# Nanobody replacements against an Ltp-like HTH domain protein

The target was a putative host cell surface-exposed lipoprotein from Actinomycetota, an Ltp-like HTH region domain-containing protein.

Target sequence: MKPSPSPTVKTTSVKPSVKPSPSPTVKPSVKPSVKPSPKIIVKKETLSQKNAVKAAENYIRIMPFSRDGLIKQLKYEGYSTADATYAVDKLKIDYNKQALKAAETYLDMMAFSRSGLIKQLKYEGYTTKQATYAVDKVGL

Starting nanobody, numbered sequentially along the chain: QVQLVESGGGLVQAGGSLRLSCAASGSISRYRLLGWYRQAPGKQRELVAAIASGGTINYADSVKGRFTLSRDNAKNTVYLQMNSLKPEDTAVYYCNVKGLGEYWGQGTQVTVSS

Predicted structure:
Amino acid sequence: MKPSPSPTVKTTSVKPSVKPSPSPTVKPSVKPSVKPSPKIIVKKETLSQKNAVKAAENYIRIMPFSRDGLIKQLKYEGYSTADATYAVDKLKIDYNKQALKAAETYLDMMAFSRSGLIKQLKYEGYTTKQATYAVDKVGL
Amino acid sequence: QVQLVESGGGLVQAGGSLRLSCAASGSISRYRLLGWYRQAPGKQRELVAAIASGGTINYADSVKGRFTLSRDNAKNTVYLQMNSLKPEDTAVYYCNVKGLGEYWGQGTQVTVSS
């Protein structure tokens, strides 16, 4: 974070000094001022963070991910742990719903027992609660 | 992107064995499903065997007990050991991986003569 030191320079240049009613304000001549006005620095997303968010959004559109799985996927593509974690957590993903979508996708393609599907979802990084929720919802 | 190259097909007598390999140009540990499909002339492509990333394997009923699917993540290779081959196993065999995308190999011909 960068503090805002230094005196403020207001670039008001304007002709109020020719008016018959002098203002109590200092005459704001349009002198070329070398020193810009101090800016309030608001913490903004970096380009790398914005790219990580877009990448995470794209991955979730393609298929479901656990929190850890999505972070892993972003890191595999070269995002730092910090940027991957930021992006994944910013999206506020409902991982019960992700686990449910993953369970449905697996059952469309393969046969699983209840315990087998819970084990598969946990292998992908879903928590036990998320995996159990999903498997209960699909009726196993 | 990943490229898949099958090998190990060929002509074999009924009762014989073949081992198919599918070498991937990238890491196969990233995919949720890996497997083999086959297509005989005039038929639809059908699943032969698949493995989920956590290790669960399914086989088509027609090949259970005769075919064994395995993988070697360090070599980025998926294998299909085919034993007790029958003329009905004659087909082009395709390697397939599914995850963020779906990728297919070019296919390898397996011909089983009576």

All structures and effects on binding described here were computed, and none was measured in an experiment.

## CDR3 and the CDR2 loop

The first mutant, L100F in the binder's CDR3, was predicted to weaken binding. Leucine had rested against target Y59, I62, M63, F65 and Q73, a largely hydrophobic patch. Phenylalanine kept the other contacts but lost I62, suggesting that a flat, rigid ring followed this surface less closely than a branched side chain. The starting design remained the current lead.

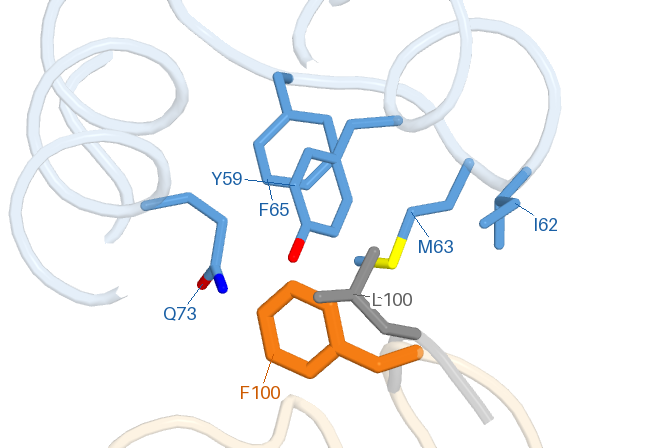
L100F beside target Y59, I62, M63, F65 and Q73, with the old side chain gray, the new one orange and target residues blue. Only one of the repeated predictions is pictured each time, with dashes for its possible hydrogen bonds; the discussion ignores those that don't recur across predictions.

With A52M in CDR2, computed binding went down sharply. The small alanine had sat against target M110, and with methionine the complex could not be modelled reliably. There may have been too little room for a long side chain, but no dependable contacts were available to confirm this.

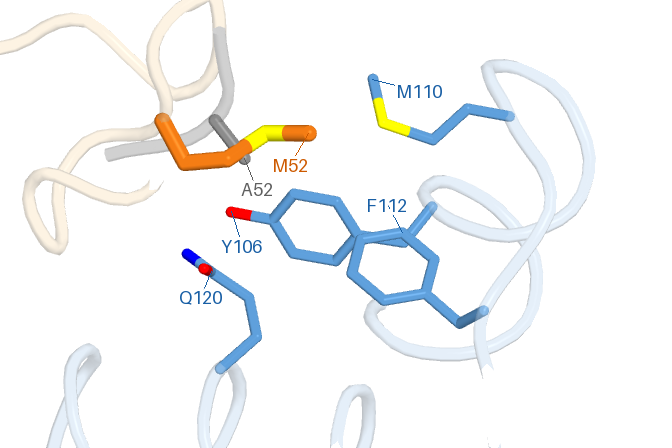
A52M with target Y106, M110, F112 and Q120.

N58D, further along CDR2, was computed to be favorable and became the current lead. Like asparagine, aspartate lay against target M110 and hydrogen-bonded to the backbone of A111. The unchanged contacts did not explain the gain, although a carboxylate might accept a backbone hydrogen bond more strongly than an amide.

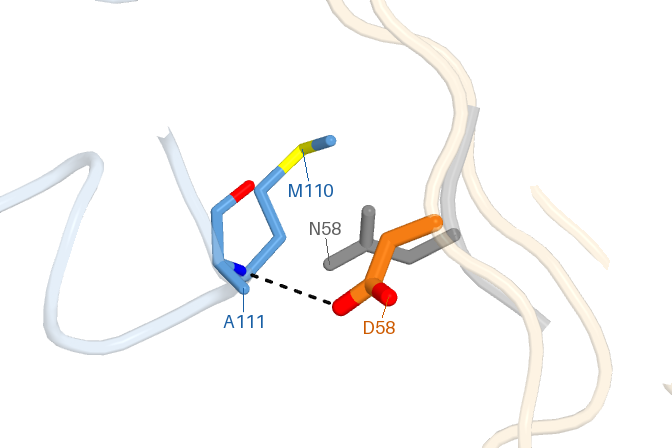
N58D with target M110 and A111.

Adding S53Y to that lead made the modelled interaction much weaker. This CDR2 serine had hydrogen-bonded to target Q120 and E124 while touching Y123. Tyrosine leaned on Y123 and E124, but bonded to Q120 only through its backbone. Binder G54 lost its own bond to Q120, R32 its packing on E124, and L100 its contact with I62. The bulky ring seemed to disturb the fit more than new contacts from binder R30, R32 and Y37 could repay.

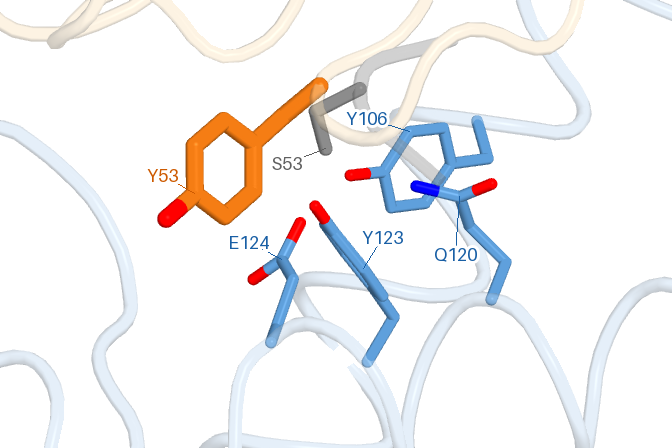
S53Y with target Y106, Q120, Y123 and E124.

The neighboring replacement, G54R, ranked lower than the current lead. The glycine's backbone hydrogen bond to target Q120 survived, and arginine added packing against K119, Q120 and Y123, while binder Y37, L47 and A50 reached target M109. However, the new positive charge lay close to target K119. Repulsion, or the loss of glycine's backbone freedom, may have outweighed the added contact.

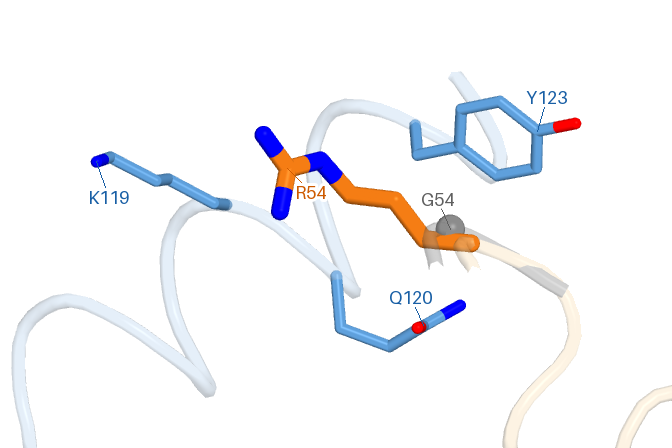
G54R with target K119, Q120 and Y123.

## Around target E124 and Y59

In CDR1, R32L was predicted to weaken binding greatly. Arginine had packed against target M63 and E124, formed a salt bridge with E124 and hydrogen-bonded to the backbone of P64. Leucine touched M63, P64, T105 and Y106 but could supply neither polar interaction, which probably accounted for much of the loss. Binder S53 also left target Y123 and bonded to Y106.

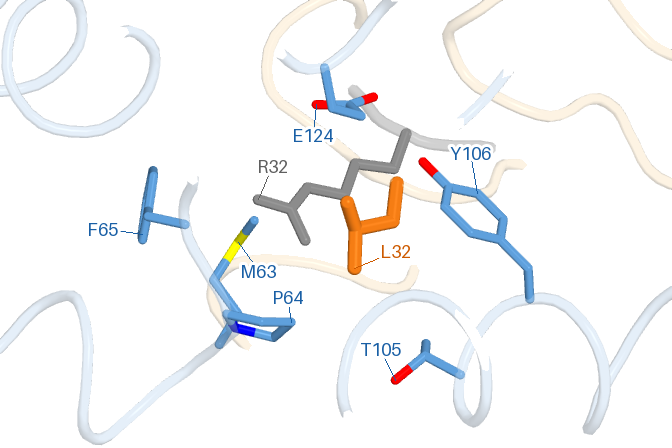
R32L with target M63, P64, T105, Y106 and E124.

R32T at the same position was computed to be unfavorable. Threonine touched only target Y106, and its short side chain made neither the salt bridge to E124 nor the bond to P64. Polarity alone was apparently no substitute for arginine's reach and charge. The contacts did not show why it cost less than leucine.

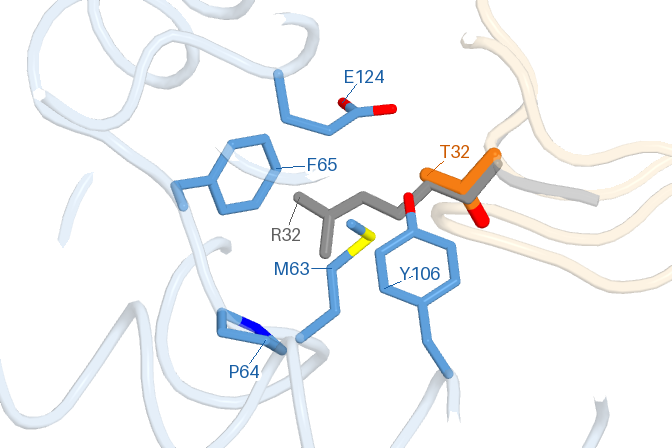
R32T with target M63, P64, Y106 and E124.

Back in CDR2, S53D left computed binding about the same and was not carried forward. Aspartate kept the hydrogen bond to target Q120 and the contact with Y123, and bonded to Y106 in place of E124. It also put a negative charge near E124. That repulsion may have offset the new bond and the extra packing of binder Y37 and A50 on target M109 and of A52 on Y106.

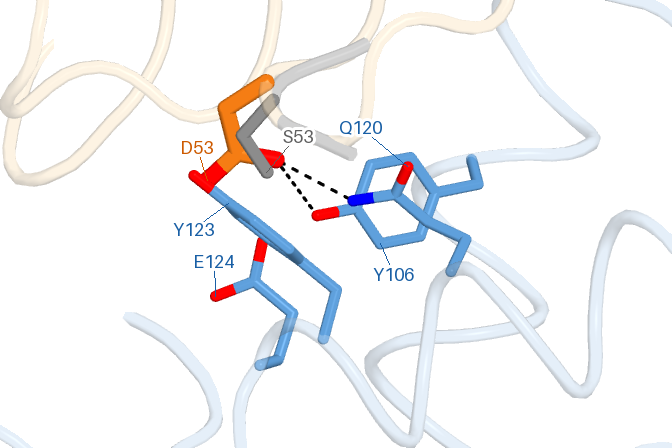
S53D with target Y106, Q120, Y123 and E124.

The modelled interaction got weaker with L100Y in CDR3. Tyrosine retained leucine's contacts with target Y59, I62 and M63 but gave up F65 and Q73. As with phenylalanine, a larger aromatic side chain reached less of the patch, which suggested that shape mattered more here than size.

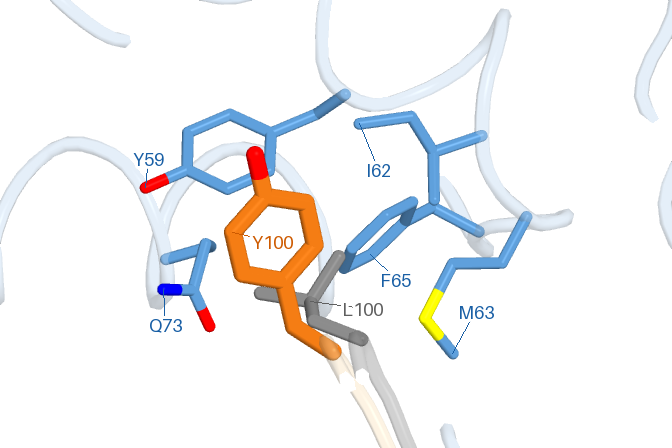
L100Y with target Y59, I62, M63, F65 and Q73.

## The far end of CDR2, and CDR3

The I57F mutant ranked lower than the current lead, which still carried only N58D. Isoleucine at this CDR2 position had merely grazed target M110, and phenylalanine did no more. Elsewhere, binder A52 gained target Y106 while L100 lost I62. The local contacts offered no explanation, so the effect may have been indirect.

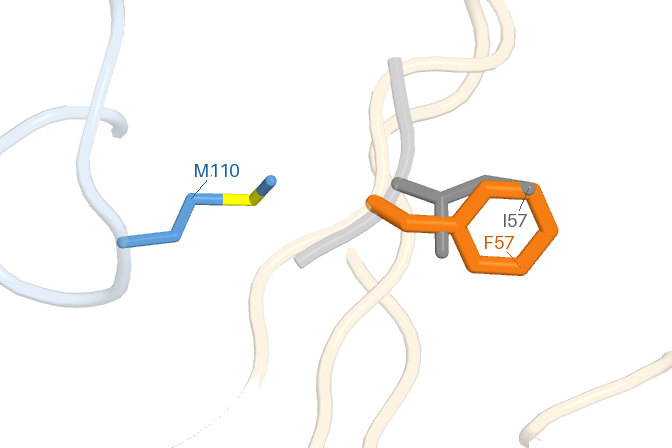
I57F with target M110.

Next door, D58I sent computed binding down steeply. Isoleucine still lay against target M110, but its hydrocarbon side chain could not continue aspartate's hydrogen bond to the backbone of A111. Placing a nonpolar group beside that unpartnered backbone may have added to the cost.

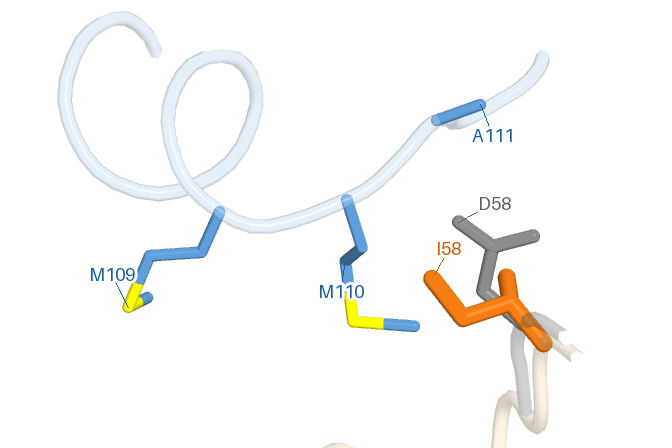
D58I with target M109, M110 and A111.

L100F, now made in the N58D background, was predicted to weaken binding here too. The CDR3 ring again touched target Y59, M63, F65 and Q73 and missed I62. Binder K98 picked up a contact with target M109, which evidently did not compensate.

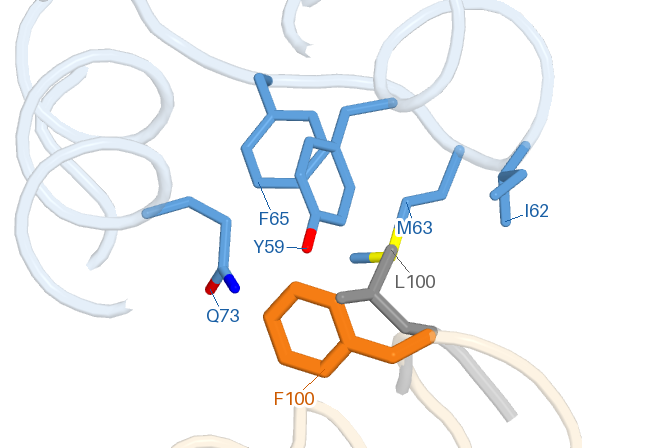
L100F with target Y59, I62, M63, F65 and Q73.

D58T was computed to be unfavorable, though less so than D58I. Threonine kept the contact with target M110 but, despite its hydroxyl, did not bond to the backbone of A111. Both replacements branch close to the main chain and lack aspartate's charge, so geometry and chemistry may each have contributed. N58D alone remained the current lead.

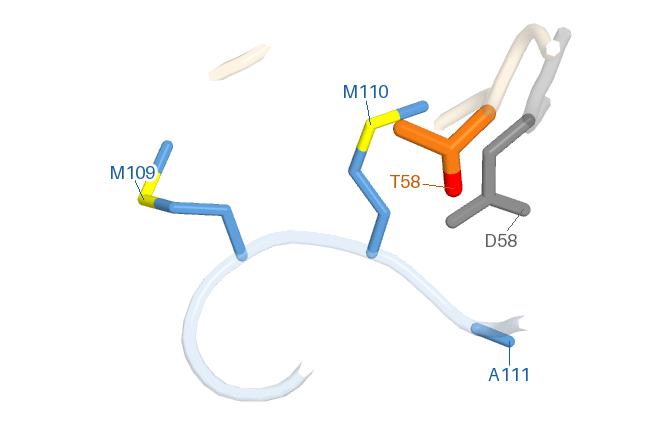
D58T with target M109, M110 and A111.

## The surface around target Y106, M109 and M110

L33F in CDR1 was predicted to strengthen binding and joined N58D in the current lead. Leucine had touched target M109 and M110, and phenylalanine extended that footprint to T105 and Y106. Binder L47 also reached M109 and A52 reached Y106, although D58 lost its bond to the A111 backbone. Methionine and tyrosine side chains pack well against aromatic rings, and the broader contact probably outweighed the lost bond.

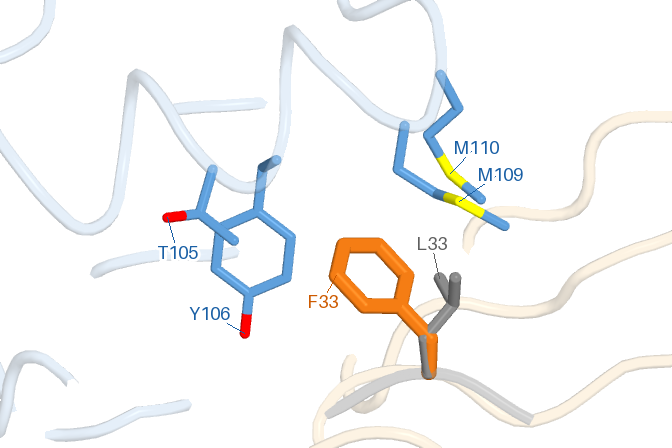
L33F with target T105, Y106, M109 and M110, the old binder laid onto the new pose.

With A50V added in CDR2, computed binding went up, and this mutant became the current lead. Alanine had scarcely reached target M109 and M110, whereas valine packed against both, apparently filling a small hydrophobic gap. Binder D58 regained its hydrogen bond to the A111 backbone, which may also have helped, while L47 lost contact with M109.

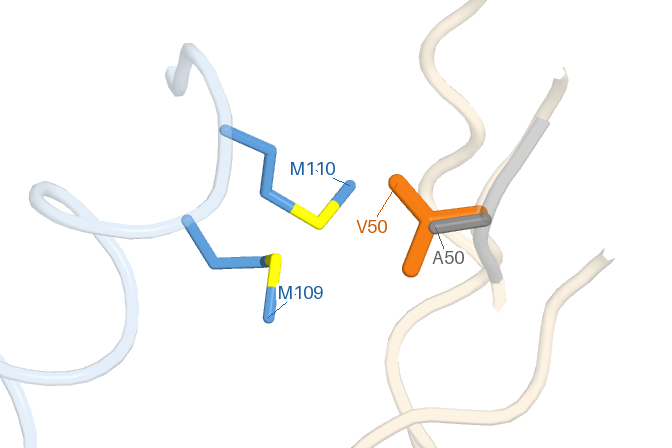
A50V with target M109 and M110.

R32Y in CDR1 ranked lower than this lead and was dropped. Tyrosine preserved arginine's packing on target M63, Y106 and E124, kept the hydrogen bond to the P64 backbone and added T105. It could not form the salt bridge with E124. That bridge was missing with leucine and threonine too, which pointed to the positive charge as an important part of arginine's contribution.

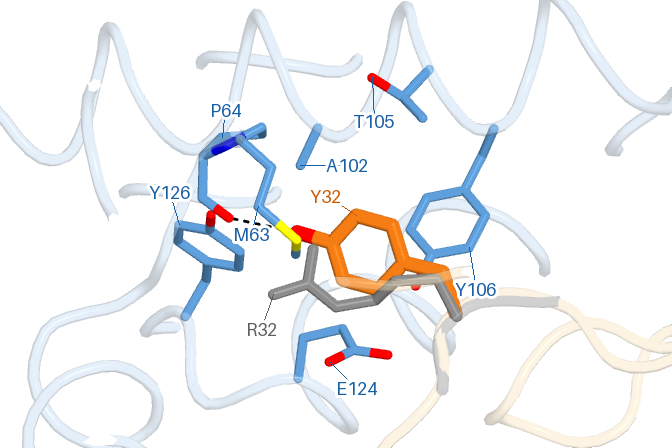
R32Y with target M63, P64, T105, Y106 and E124.

## What the target wants from a binder

The best design carried L33F, A50V and N58D. It ranked far higher than the starting nanobody, and its interface was predicted with confidence.

Final sequence: QVQLVESGGGLVQAGGSLRLSCAASGSISRYRFLGWYRQAPGKQRELVAVIASGGTIDYADSVKGRFTLSRDNAKNTVYLQMNSLKPEDTAVYYCNVKGLGEYWGQGTQVTVSS

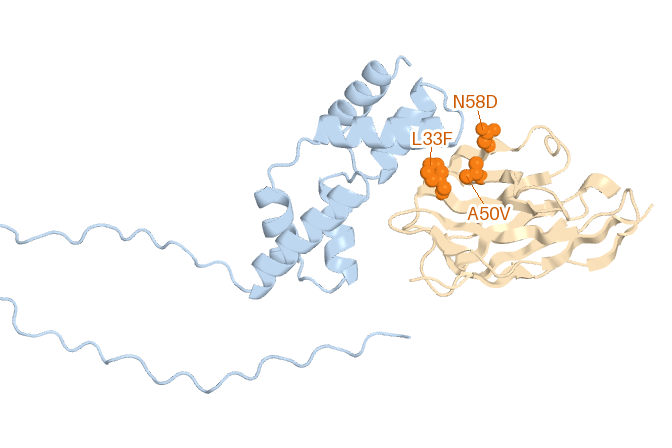
The whole final complex, with the target pale blue, the binder pale orange and side chains that differ from the start as orange spheres.

The predictions favored close hydrophobic packing around target Y106, M109 and M110, supplied by an aromatic ring at binder position 33, valine at 50 and a small alanine at 52. On the patch around target Y59, I62 and F65, they preferred leucine at binder position 100 to either aromatic residue tried.

At the polar sites, they favored arginine at binder position 32, reaching both target E124 and the P64 backbone, and aspartate at 58, bonding to the A111 backbone. Near target Q120, they favored a small hydrogen-bonding residue at 53, serine or aspartate, with glycine kept at 54. Binder R30 on target Q73 and Y76, T56 on M110 and F112, and K98 on M109 completed the interface but were never varied.

The changes to avoid, by these predictions, were bulk at binder positions 52 and 53, arginine at 54 beside target K119, phenylalanine at 57, loss of the positive charge at 32, and isoleucine or threonine at 58. Larger side chains were favorable only where they extended the packing on the target surface around M109 and M110.